A helical minibinder against ribosome-recycling factor

The binder covers a patch of Arachnia ribosome-recycling factor where strands, loops and a short stretch of helix meet. Tyrosine and phenylalanine rings give this surface its character, with polar side chains and an aspartate among them.

The target sequence is MIADVEKETQSRMQQAVDHAREDLSTIRTGRAHPAMFNRLNADYYGAPTPLQQLATFNSPDPRTMLITPFDRSAIAAIEKVIREADLGVNPSNDGNSIRVVMPQLTEERRKEYIKLARAKAEDARIAVRNIRRHSIDALKKLEKKSEISEDELVRAEKAMDVTTRKYVEAIDELLKNKEAELSEV

The starting design, a minibinder of 65 residues, is SDDDEERRAWLREQIRPRVNFFRILLERLRDEIRDPNGDGDMIRRIVRAIRRVREDIRELWRQYQ

Here is the predicted structure of the unmutated complex.
């Protein structure tokens, strides 16, 4: 009864948070990450070989990837693959490592993405609040049918508010983290 | 301690990709030796790469201790 409504509410609110997390992830931050190279293969002694198997990847700052081949003879092949990968980057190498610098977001683009992130978070908060409203309506129907008491309804509504706050705070945290990634100045 | 486990975890992440690379080098060496058009200079380069990565793994293993 009440436990079933609470369980379904938490499941649906978790789904809204998971959707918001995925939705925010589609907004590129301009940060360098090894995963951006996951699909790239270099020819290494006659065989296409994933870059992750040929080098270490280190990010000395948020927009720079430093790629250090285990075998220096692979450096030219790896650099060529990165240059041709249509990643919007122009790699350089010093004979030991390949440096890839991600273009900085323009101030206009950064503001646009922050605005988009805030809109996506607000859509998620609205979804969470709508789920709360449906759950409260379900609880009120149970009380009208005398399946739960007025005291049980009041306690369930308070628990629902606590649950709702939990999931809204989760969305706010997602947005805060995304804004921080976008605002690295 | 937590600091020692953190250090060992970091070292494992340094060793693992080098062990994987070592296996790739062994495969490339095998393929070059078996190739009827194989090149002795190519074999020598692969052997040097094997020696270097083995030295890197040995040094990381020493730090792991």
């Amino acid at each position: 009864m009440i436990a079933d409504v609470e369980k379904e509410t938490q499941s649906r609110m978790q789904q809204a948070v998971d959707h918001a997390r995925e939705d925010l992830s589609t907004i590129r931050t301009g940060r360098a990450h090894p995963a951006m190279f996951n699909r790239l293969n270099a020819d290494y002694y006659g065989a296409p070989t994933p870059l992750q198997q040929l080098a270490t990847f280190n990010s000395p700052d948020p927009r720079t990837m430093l790629i250090t081949p285990f075998d220096r003879s692979a450096i030219a092949a790896i650099e060529k693959v990165i240059r041709e990968a249509d990643l919007g980057v122009n790699p350089s190498n010093d004979g030991n490592s390949i440096r890839v610098v991600m273009p900085q977001l323009t101030e206009e683009r950064r503001k646009e993405y922050i605005k988009l992130a805030r809109a996506k978070a607000e859509d998620a908060r609205i979804a969470v609040r709508n789920i709360r409203r449906h759950s409260i309506d379900a609880l009120k129907k149970l009380e009208k049918k005398s399946e739960i008491s007025e005291d049980e309804l009041v306690r369930a509504e308070k628990a629902m508010d606590v649950t709702t706050r939990k999931y809204v705070e989760a969305i706010d945290e997602l947005l805060k983290n995304k804004e921080a990634e976008l605002s690295e100045v | 301690s937590d600091d020692d486990e953190e250090r060992r975890a970091w070292l494992r992440e340094q060793i693992r990709p080098r062990v994987n690379f070592f296996r790739i080098l062994l495969e490339r060496l095998r393929d070059e030796i078996r190739d009827p058009n194989g090149d002795g200079d190519m074999i020598r380069r692969i052997v040097r790469a094997i020696r270097r990565v083995r030295e890197d793994i040995r040094e990381l293993w020493r730090q792991y201790q």

On the binder's first helix, P17 and R18 lie against target F70, while F21 sits among target Y44, L54, F70 and D71. Further along, I24 meets target Q53, L25 meets target Y44, and R28 reaches the target segment from Y44 to T49. From the second helix, M42, R45 and I46 gather around target Y45.

All structures here are computed, and each change in binding is a prediction rather than a measurement. Every step makes a mutation in the working design, the best binder so far, and is judged against it.

The first step is D41→A, on the second helix, where the aspartate has no lasting contact with the target. The mutation is predicted to be neutral. Alanine makes no contact either, so this charge seems to matter little, and D41 stays.

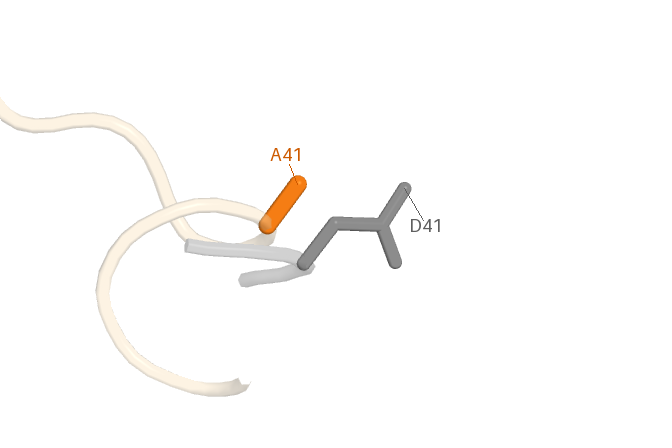
D41→A has no target residue near enough to draw; close-ups show the old side chain in gray, the new one in orange and any target residues in blue. The close-ups each come from a single predicted structure, whose polar contacts are dashed; only those that persist from model to model count as bonds in the text.

R28→Y replaces an arginine that hydrogen-bonds to target T49 and the backbone of Y44 while resting against Y45 and A47. The variant underperforms badly in silico and is dropped. It cannot be placed on the target with confidence, probably because a rigid ring cannot reproduce the hydrogen bonds of arginine's long, flexible side chain.

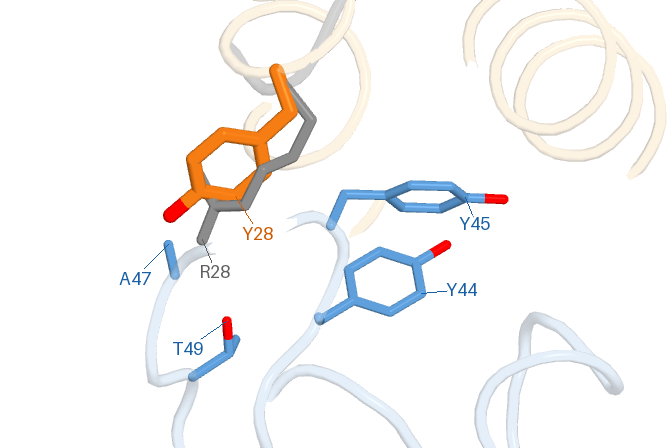
R28→Y is overlaid on the earlier design's pose, beside target Y44, Y45, A47 and T49.

R58→L changes a second-helix arginine that lies outside the interface. In silico it makes no real difference. Leucine also stays clear of the target, and the working design keeps R58.

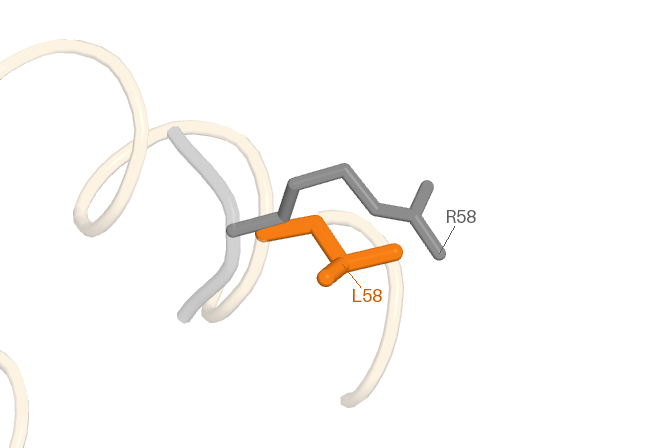
R58→L is shown with no target residue in drawing range.

F21→H alters the ring nestled among target Y44, L54, F70 and D71. This step is predicted to be strongly deleterious, and no reliable binding arrangement emerges. Histidine is smaller and more polar, so it likely fills this largely hydrophobic site poorly. F21 is retained.

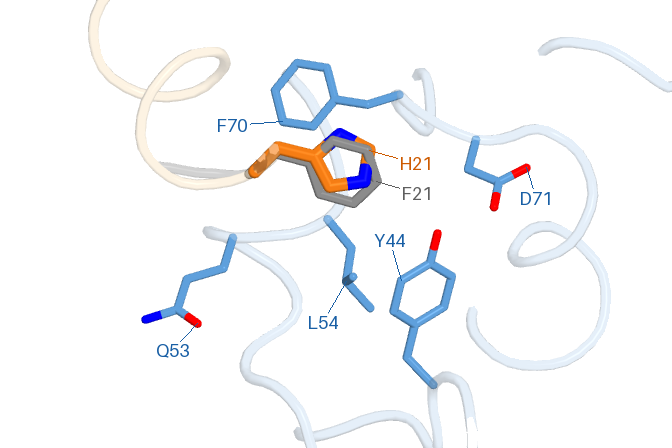
F21→H is overlaid on the earlier design's pose, among target Y44, Q53, L54, F70 and D71.

R28→L returns to the arginine that bonds with target T49 and the Y44 backbone. The variant underperforms in silico and is set aside. The modelled binder sits differently, with L28 against target A127 and N130. Leucine's side chain cannot hydrogen-bond, and together with the tyrosine result this suggests that the original site needs arginine's particular reach and donor groups.

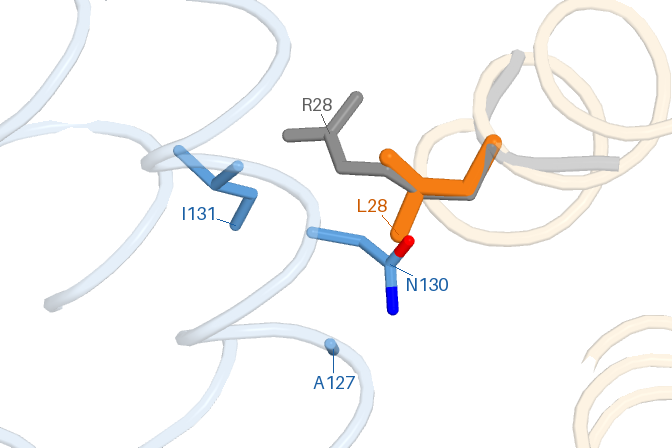
R28→L appears with target A127, N130 and I131, the earlier binder overlaid on the variant's pose.

A49→V enlarges a second-helix alanine that only grazes target Y44 and D71. The mutation is predicted to be beneficial and joins the working design. Valine now rests against target D71, and binder I24 picks up a contact with target T49. The added methyl groups plausibly fill space that alanine leaves open.

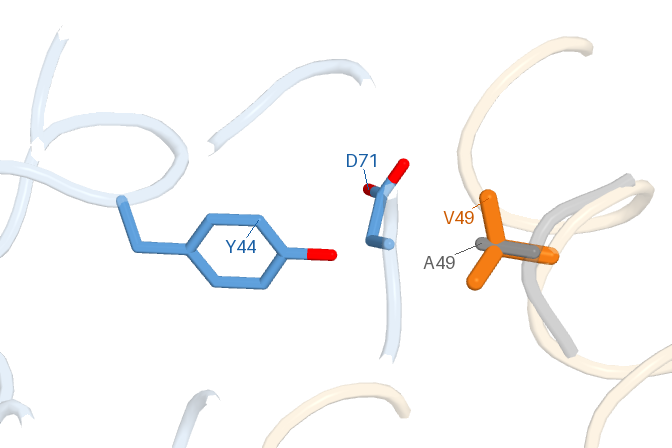
A49→V is shown beside target Y44 and D71.

Nearby, V47→I lengthens a side chain with no consistent target partner. The predicted effect is neutral, so V47 remains. Isoleucine finds no partner either: residues two apart face roughly opposite sides of a helix, so the extra bulk probably points away from the target.

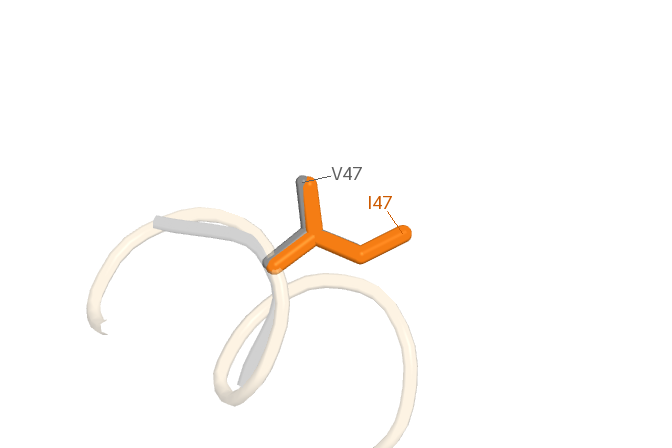
V47→I is shown without target residues, none being close enough.

M42→K puts a charged residue in place of the methionine lying against target Y45. The variant outperforms the working design in silico, and K42 is carried forward with V49. Lysine lies against the same tyrosine, so the contacts alone do not explain the gain. One possibility is that its hydrocarbon stem preserves the packing while its charged tip better suits a partly exposed spot beside an aromatic ring.

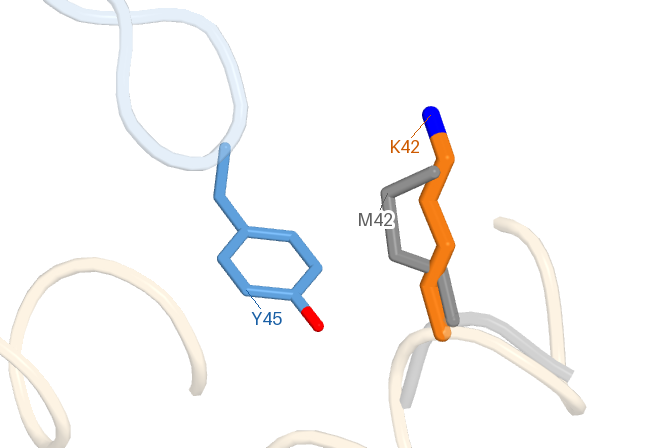
M42→K is shown next to target Y45.

R52→W swaps a second-helix arginine that just brushes target F70. The prediction is strongly deleterious, and the mutation is discarded. The variant has no dependable placement on the target. So light an original contact does not account for so large a loss, though a bulky indole may crowd the interface, or the positive charge may matter near target D71.

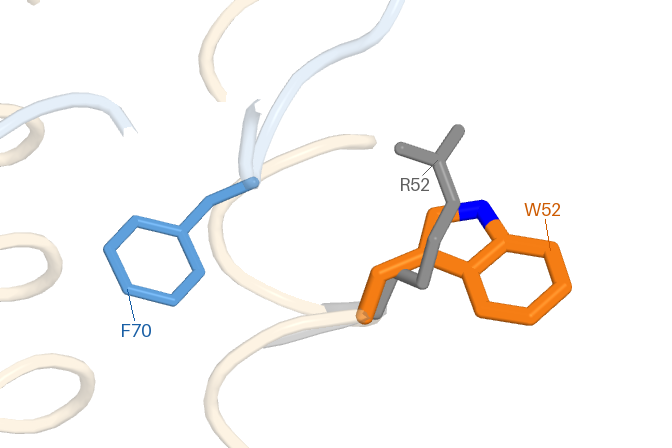
R52→W is overlaid on the earlier design's pose, near target F70.

P36→G falls in the loop between the binder's helices, where proline does not engage the target. This step comes out neutral in silico. Glycine does not engage it either, and the added flexibility appears to bring nothing, so P36 stays.

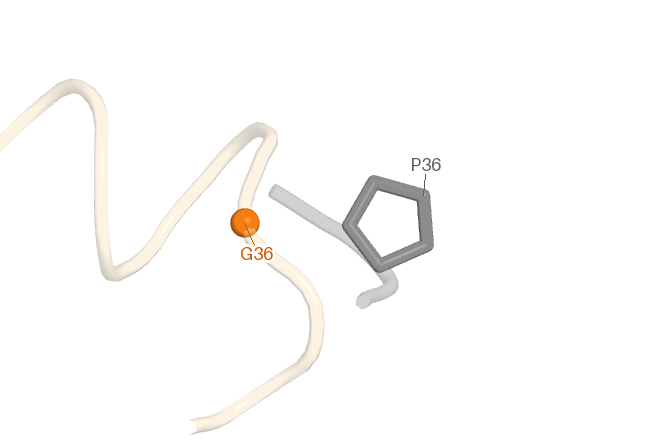
P36→G is shown with the earlier binder overlaid on the variant's pose and no target residue nearby.

P17→L replaces a proline within the first helix that presses against target F70. It is predicted to be beneficial, and the working design now holds L17, K42 and V49. Leucine only skims target T56 and F70, so tighter packing is an unlikely cause. More plausibly the helix benefits, since proline lacks the backbone amide hydrogen that helical bonding needs, whereas leucine forms helices readily.

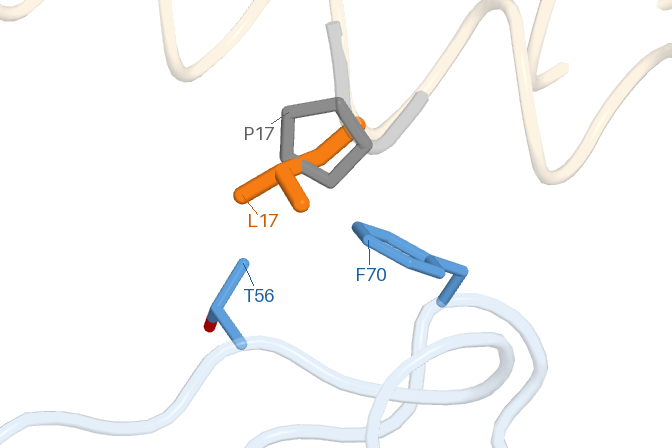
P17→L is shown with target T56 and F70.

Next door, R18→E reverses the charge of a residue that leans on target F70. The variant underperforms by a wide margin in silico, and R18 is kept. No trustworthy complex is predicted. Arginine can stack favorably on an aromatic ring, while glutamate is shorter, pairs poorly with a ring face and may be repelled by target D71.

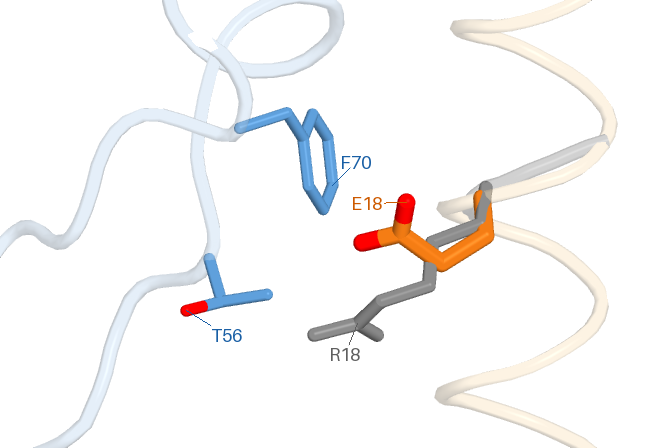
R18→E is overlaid on the earlier design's pose, near target T56 and F70.

L17→D revisits the leucine that lightly touches target T56 and F70. The change is predicted to be deleterious, so leucine stays. Aspartate keeps only a glancing contact with F70. Like proline, it is a poor fit for the middle of a helix, which supports the idea that this position rewards helix stability. A charge beside the target's ring may add to the cost.

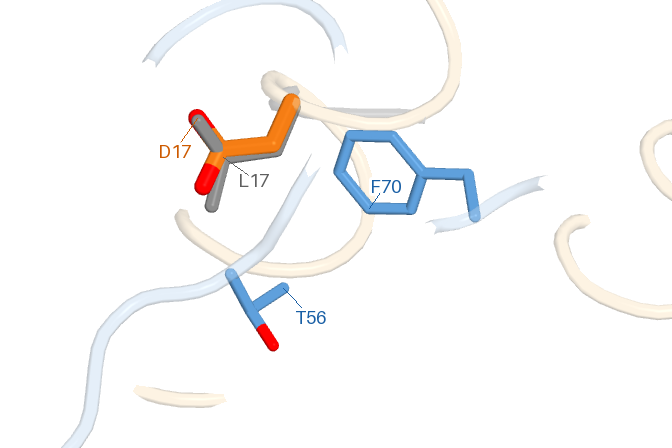
L17→D is shown alongside target T56 and F70.

F21→Y adds a hydroxyl to the ring enclosed by target Y44, L54, F70 and D71. In silico the variant underperforms severely and is rejected. The modelled binder moves to another surface, where Y21 hydrogen-bonds to target T26 and the backbones of T26 and I27, and lies against those residues, Y113 and L116. Read with the histidine result, this suggests that the original site tolerates polar groups on the ring poorly.

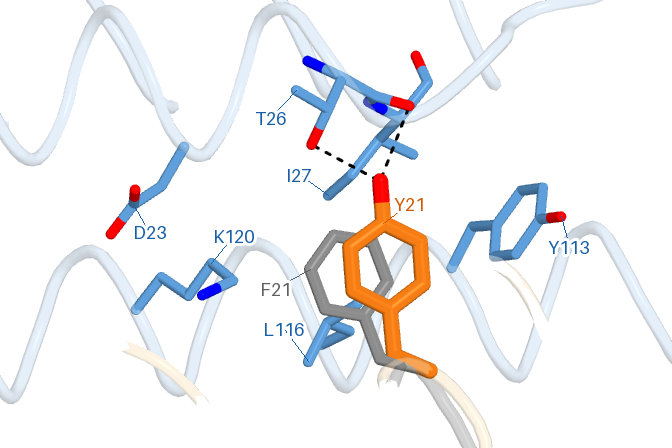
F21→Y appears with target D23, T26, I27, Y113, L116 and K120, the earlier binder overlaid on the variant's pose.

R45→K exchanges one positive side chain for another at a position that, in the working design, has only faint contact with target Y45. It is predicted to be neutral and is not adopted. Lysine touches the tyrosine just as faintly. The contact between binder I24 and target T49, absent from the working design by now, reappears without evident benefit.

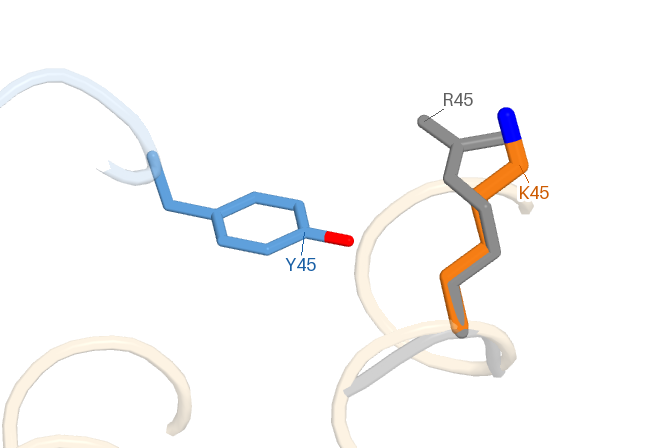
R45→K is shown beside target Y45.

The best design overall carries P17→L + M42→K + A49→V. It far outperforms the starting design in silico, and its interface is predicted with confidence. Its sequence is SDDDEERRAWLREQIRLRVNFFRILLERLRDEIRDPNGDGDKIRRIVRVIRRVREDIRELWRQYQ

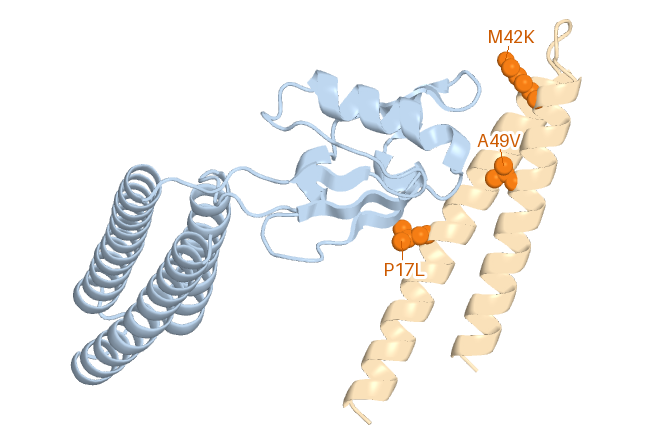
The whole final complex shows the target in pale blue and the binder in pale orange, with the side chains changed by P17→L + M42→K + A49→V as orange spheres.

For this target, the predictions favor an interface carried by the binder's first helix: an arginine at 18 against target F70, a phenylalanine at 21 among target Y44, L54, F70 and D71, and an arginine at 28 bonding to target T49 and the Y44 backbone. Binder I24, L25 and I46 add nonpolar packing against target Q53, Y44 and Y45 respectively, though no step tests them.

Around that core, the predictions favor a helix-forming leucine at binder position 17, a lysine at 42 beside target Y45, and a valine at 49 to reach target D71. Mutations away from the interface change little. They count against polar rings at 21, tyrosine or leucine at 28, acidic side chains at 17 or 18, and a bulky tryptophan in place of the arginine at 52.